Q: The target is a thioredoxin family protein: MSKVLVEFINTCPTCDGYSSYLKELQETYKDKIEVKLYYAGKDFDYLAKYGMVDRGTLIINEKNRYDVLSKKLIEQEIKKAIETPNS

The starting binder is a nanobody: QVQLVETGGGLVQPGGSLRLSCTASGFLLKDSTSNWVRQAPGKGLEWLSGIGKDGGRTYYVDSVKGRFTISRDNAKNTLYLQMNSLQPDDTAVYFCARLQYASDDDPRASWYWGQGTQVTVSS

This is the structural model for those sequences.
Amino acid sequence: MSKVLVEFINTCPTCDGYSSYLKELQETYKDKIEVKLYYAGKDFDYLAKYGMVDRGTLIINEKNRYDVLSKKLIEQEIKKAIETPNS
Amino acid sequence: QVQLVETGGGLVQPGGSLRLSCTASGFLLKDSTSNWVRQAPGKGLEWLSGIGKDGGRTYYVDSVKGRFTISRDNAKNTLYLQMNSLQPDDTAVYFCARLQYASDDDPRASWYWGQGTQVTVSS
Repeated sequence: MSKVLVEFINTCPTCDGYSSYLKELQETYKDKIEVKLYYAGKDFDYLAKYGMVDRGTLIINEKNRYDVLSKKLIEQEIKKAIETPNS
Repeated sequence: QVQLVETGGGLVQPGGSLRLSCTASGFLLKDSTSNWVRQAPGKGLEWLSGIGKDGGRTYYVDSVKGRFTISRDNAKNTLYLQMNSLQPDDTAVYFCARLQYASDDDPRASWYWGQGTQVTVSS
């Protein structure tokens, strides 16, 4: 069972709350997830993979992309990915 | 007033080279990230390359690595894209683009770009 890759592109101060929450979830789920945070304007890595974004964007397993976010949605989708075979 | 003005586009034959320039006013390029993007006919915007604010790291999408080189002249407040080995698929409007991280006065990260410069690669 492979780790769930959780990537987040932080685009604004409001997104800082989600970045902090993802760090907490990384501690909660430890070996089950890997969180990578990208900061728009500083990091370029995500642009080659995901293109340009204009709001905070969560990507799970390099496939599922979410840009209308809540803490509830973030945890729900991470849990779902942990419990589902990576496809 | 923040402005980005792209120049240097034109018609070239396959295998040819062009150097694009982007002059910024109203802000210093060295204080932010700077990027090149393009839009081919009938397609969406494609990010090509970026350079970091402190003369830092450069990044390229795989399709242009080894052919395109981003650089910046801080004294002239000008961003460059050297494009070599151009092919018909490189035909597009090229934009110099900046991503501003959000602040109290502008709570969202915003992309800013100029009017673009046309590059046409054709026999």

What is the site like?

A: Numbered sequentially along each chain, without an antibody scheme, it covers three stretches of the target: N10 to T14, Y39 to A48, and M52 to R55. Hydrophobic side chains such as F44, L47 and M52 mix with charged ones such as K42, D45 and D54. All structures and binding effects here are predictions, not experimental findings.

Q: Taking the starting nanobody as the baseline, should I expect G52L to boost binding?

A: No, expect essentially no change. The binder cannot be placed reliably with either glycine or leucine at this CDR2 position, so the baseline stays.

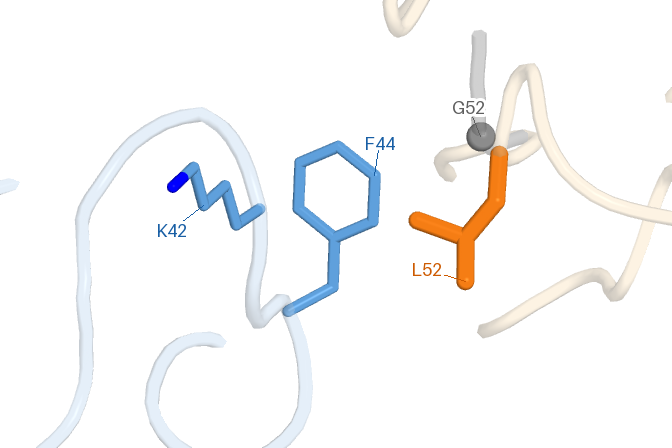
Binder replacement G52L near target K42 and F44, with the old side chain gray, the new one orange and target residues blue. Here and below, any dashes link polar atoms that lie close in one sampled model; some don't hold up in repeat predictions, and the text doesn't count them.

Q: If N35V/G50M/L99H were made, would predicted binding suffer?

A: Yes, it would. This mutant alters all three CDRs, but still has no dependable pose, so contacts cannot explain the decline.

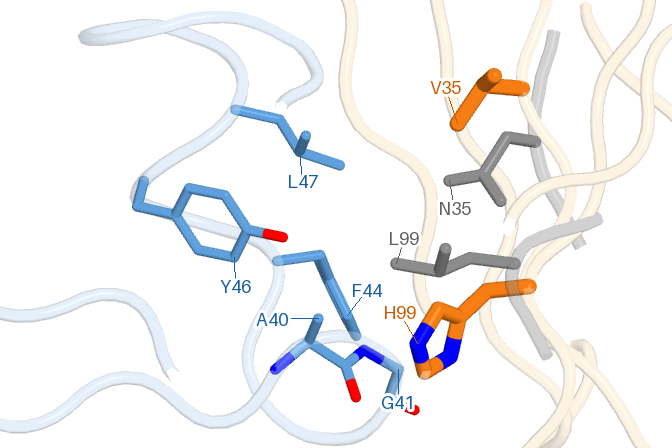
Binder L99H and N35V with target A40, G41, F44, Y46 and L47.

Q: Is I51N/R57Y/R108Y positive, negative or null for predicted affinity?

A: Negative, most likely. It removes positive charges from CDR2 and CDR3 and makes a hydrophobic position polar. With the pose still unsettled, the cause is unclear.

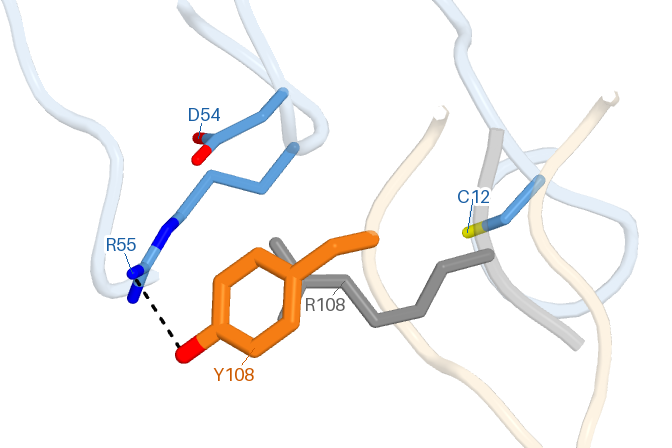
Binder R108Y with target C12, D54 and R55.

Q: Is the Y101R mutant a stronger binder?

A: Yes, it is predicted to be stronger, and it becomes the baseline. A credible pose emerges, in which R101 in CDR3 hydrogen-bonds to target N10 and the backbone of N10 and A40, while lying against T11, C12 and Y39. Arginine's reach and hydrogen-bond donors probably suit these backbone carbonyls better than tyrosine's hydroxyl does.

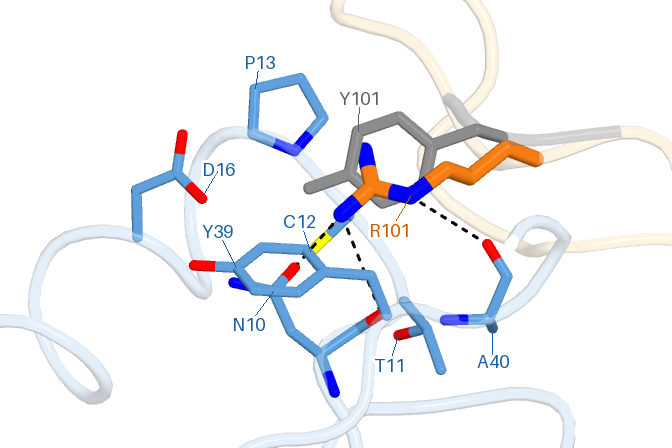
Binder Y101R with target N10, T11, C12, Y39 and A40.

Q: Is T33S bad news for binding?

A: No, the prediction is good news, and it is kept. In CDR1, T33 rests against target F44, whereas S33 meets both F44 and G41. Dropping the methyl group may allow a closer fit.

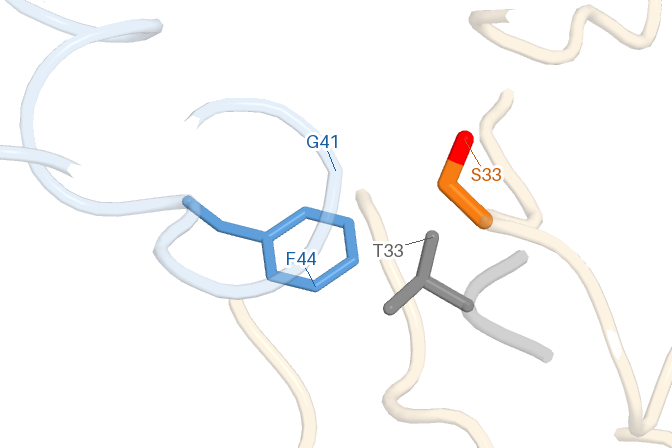
Binder T33S with target G41 and F44.

Q: With N35I/S103D/P107G, does the binder become less sticky?

A: Yes, less sticky as modelled, so the baseline stays. Binder N35 only grazes target F44 and L47, while I35 settles against F44. Binder position 103 still brushes target P13, and G107 now brushes C12. Hydrogen bonds also appear to target G41 and T14, so the contacts do not account for the loss.

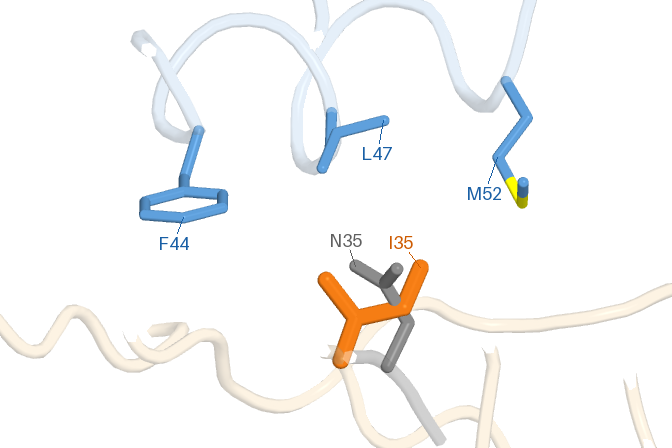
Binder N35I with target F44, L47 and M52.

Q: Should I expect Y59F to boost binding?

A: No, expect about the same, and Y59 stays. Either ring at this CDR2 position lies against target F44, suggesting that the hydroxyl adds little in this baseline.

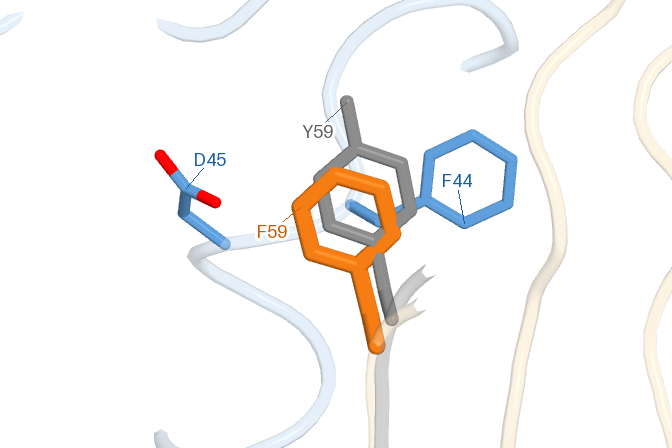
Binder Y59F with target F44 and D45.

Q: Would binding suffer with S103D/D106P/P107G?

A: No, it is predicted to improve, and all three replacements carry forward. Binder position 103 still skims target P13, position 106 remains without a lasting contact, and G107 gains light contact with target C12 and D54. Nearby, binder D105 gains a hydrogen bond to target T14. Moving the proline and adding a flexible glycine may reshape CDR3, though no replacement can be credited alone.

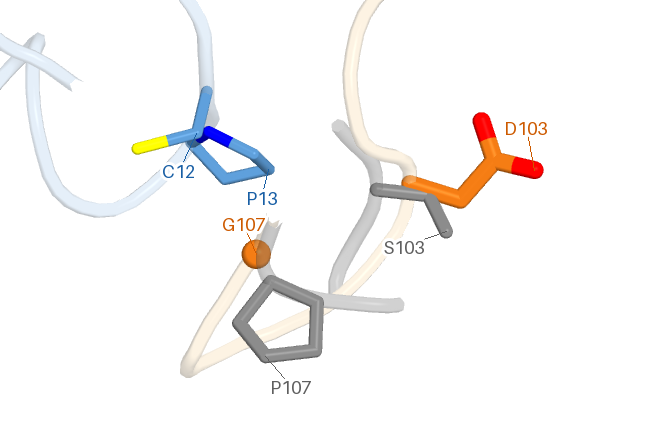
Binder S103D and P107G with target C12 and P13.

Q: Rate K30R/G52S/R101Y as positive, negative or null for predicted affinity.

A: Negative, most likely. Binder position 30 stays off the target, and position 52 still only grazes target F44. Y101 leans on target T11, C12 and P13 but lacks the arginine's hydrogen bonds to N10, Y39 and A40. Binder A102 and D105 also lose their bonds to target T11 and T14. Given the earlier gain from Y101R, its reversal is the likeliest cause.

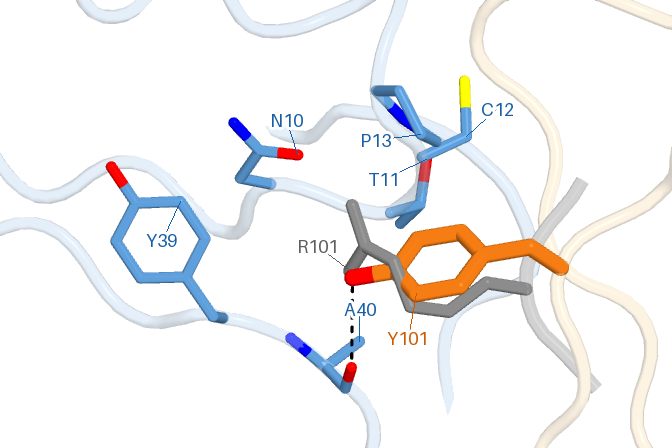
Binder R101Y with target N10 to P13, Y39 and A40.

Q: Is the G50Y/D104F/W111V mutant a stronger binder?

A: No, it is predicted to be far weaker, with no reliable pose. In the baseline, W111 in CDR3 covers target L47 and M52 and hydrogen-bonds to the backbone of V53. Valine has neither that reach nor that donor. However, binder G50 and D104, which skim target F44 and P13, both become bulky aromatics, so crowding could also contribute.

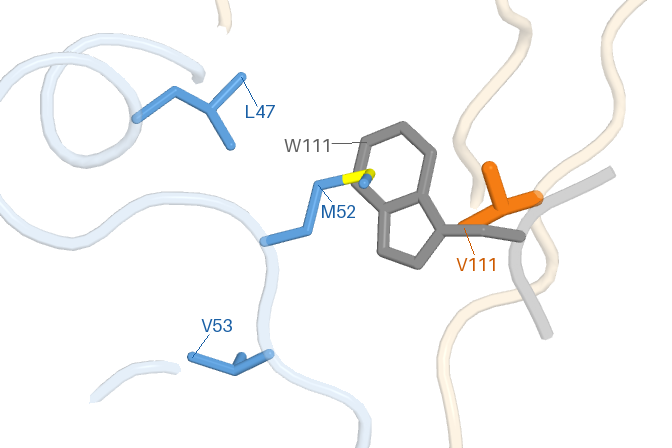
Binder W111V with target L47, M52 and V53.

Q: Is N35I on its own bad news?

A: Yes, very bad news in the prediction. N35 in CDR1 makes only glancing contact with target F44 and L47, yet with isoleucine the binder can no longer be placed with confidence. Such light contacts do not explain so large a loss.

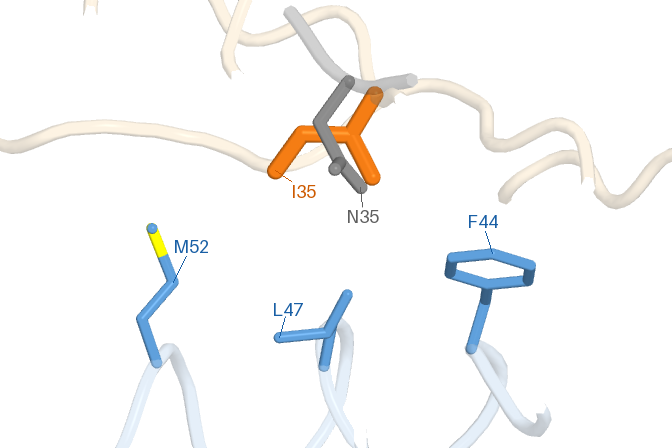
Binder N35I beside target F44, L47 and M52.

Q: Does R108N make the binder less sticky?

A: Yes, it is expected to be less sticky. R108 in CDR3 forms a salt bridge with target D54, despite lying against the like-charged R55. Neutral N108 touches D54 without pairing charges, and binder R101 loses its bonds to the backbone of target N10 and A40, though it gains one to C12. The salt bridge seems worth the nearby repulsion.

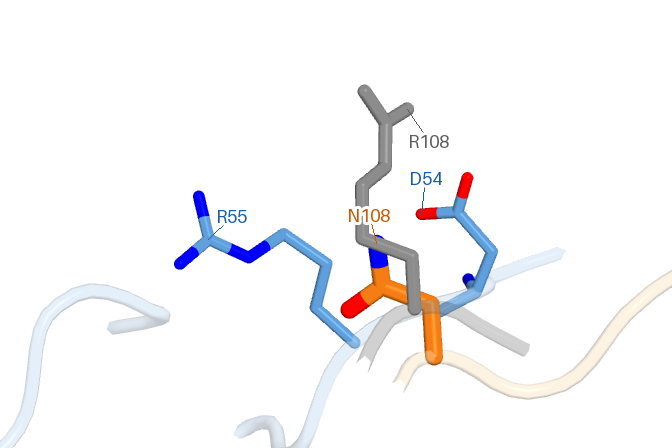
Binder R108N with target D54 and R55.

Q: Should I expect a boost from I51S/D103F/G107W?

A: No, expect a decline. Binder position 51 still grazes target F44, while F103 loses the light contact with P13. W107 engages more than the glycine does, resting on target Y18 and hydrogen-bonding through its backbone to T11 and G56. But binder A102 lets go of target T11 and C12, and R101 loses its bond to A40. The new contacts may displace more useful ones.

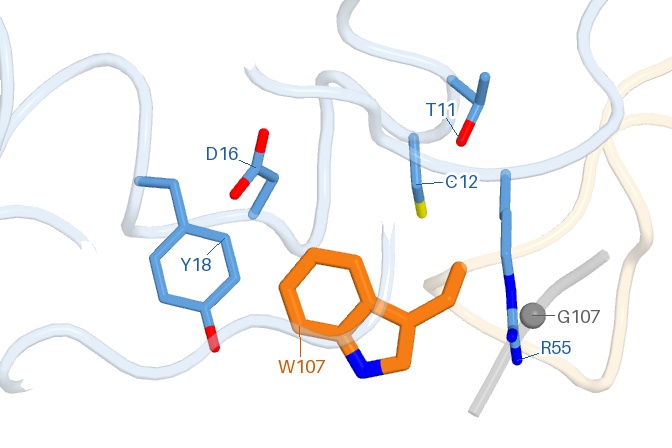
Binder G107W with target T11, C12, D16, Y18 and R55.

Q: If N35I/G52S/R57T were made, would binding suffer?

A: No, predicted binding improves, and this mutant becomes the baseline. Binder I35 sits against target F44, which N35 only skims. S52 trades the glycine's faint F44 contact for packing against target K42, and T57 brushes K42 where R57 has no lasting contact. Binder Y59 also reaches target D45, while framework V37 and W47 lose contact with target M52 and A48, respectively. Since N35I alone does so poorly, the CDR2 replacements may help accommodate it, but their shares cannot be separated.

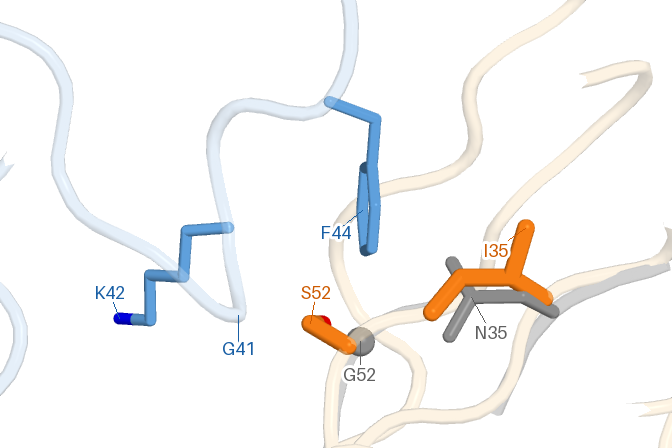
Binder G52S and N35I with target G41, K42 and F44, the old binder laid onto the new pose.

Q: How does Y59I rate for predicted affinity: positive, negative or null?

A: Strongly negative, most likely. Binder Y59 spans target F44 and D45, while I59 keeps only F44. The neighbours rearrange too: binder S52 and T57 move onto F44, I35 leaves it, and W47 loses target M52. Because phenylalanine is tolerated in an earlier baseline, the flat aromatic ring is probably what matters.

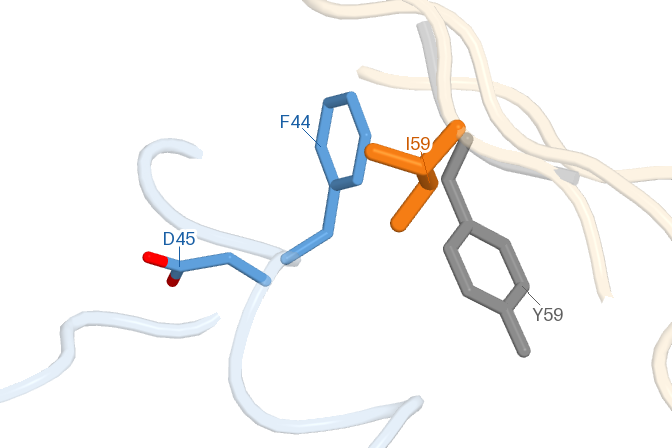
Binder Y59I with target F44 and D45, the old binder laid onto the new pose.

Q: Is the R101D/A102D/A109L mutant a stronger binder?

A: No, it is computed to be much weaker. D101 merely grazes target T11, losing the arginine's hydrogen bonds to N10, C12, Y39 and A40. Aspartate is short and cannot donate to carbonyls, which plausibly explains that. D102 loses the alanine's hold on target T11 and C12, whereas L109 keeps the backbone bond to D54 and adds contact with T11. The aspartates look responsible, though neither is isolated.

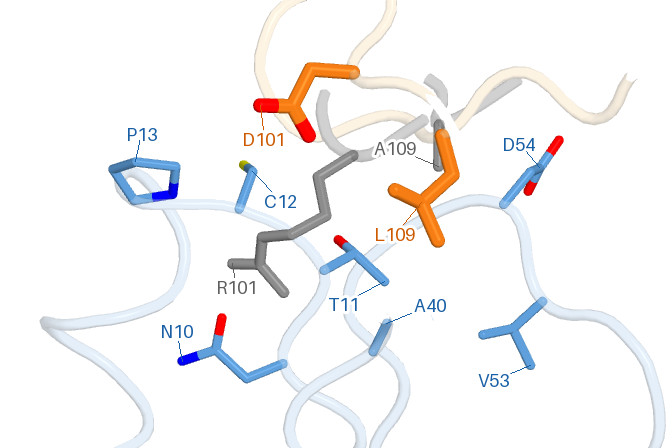
Binder R101D and A109L with target N10 to P13, A40, V53 and D54.

Q: Is A102F bad news for binding?

A: Yes, it is predicted to be bad news. A102 in CDR3 pairs backbone to backbone with target T11 and nestles against C12. F102 loses that bond and only skims C12 and P13. The ring probably holds the backbones apart, and new contacts elsewhere, with target L47 and P13, apparently do not compensate.

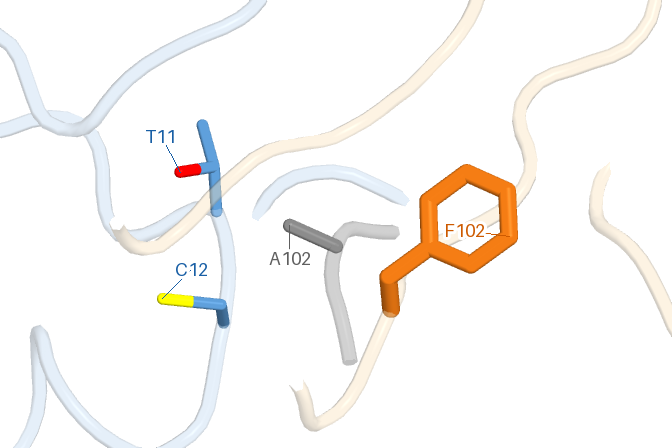
Binder A102F with target T11 and C12.

Q: Which design is best overall?

A: The one carrying T33S/N35I/G52S/R57T/Y101R/S103D/D106P/P107G. It is predicted to bind far better than the start, with moderate confidence in its interface.

Its sequence is: QVQLVETGGGLVQPGGSLRLSCTASGFLLKDSSSIWVRQAPGKGLEWLSGISKDGGTTYYVDSVKGRFTISRDNAKNTLYLQMNSLQPDDTAVYFCARLQRADDDPGRASWYWGQGTQVTVSS

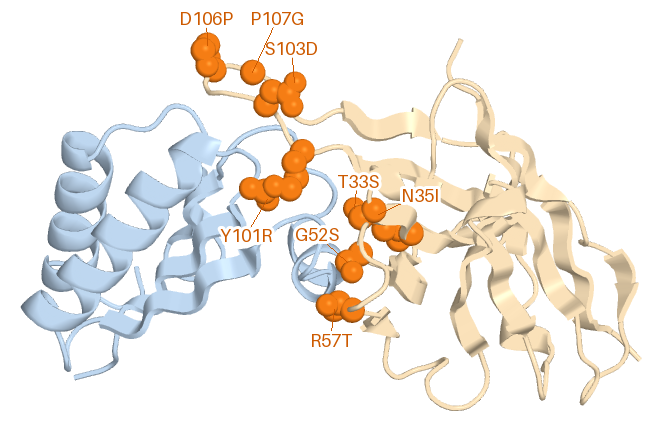
The whole final complex, with the target pale blue, the binder pale orange and side chains that differ from the start as orange spheres.

Q: What does this target want from a binder?

A: The predictions favor a CDR3 that hydrogen-bonds to the target's backbone. That means a long donor, R101, reaching target N10, C12 and A40, and a small A102 alongside target T11. Binder R108 supplies a positive charge for target D54, whose backbone pairs with that of binder A109. D103, P106 and G107 are favored as a set.

They also favor covering the hydrophobic surface. Binder W111 and framework W47 lie over target L47 and M52, with framework W113 also on M52, though none is tested alone. Around target F44, the binder does best with an aromatic ring at 59 and a small serine at 33, while I35 is favored only together with S52 and T57.

The predictions argue against bulk at binder position 102, a branched aliphatic side chain at 59, giving up the arginine at 101 or 108, and adding contacts at the expense of the backbone hydrogen bonds made by R101 and A102.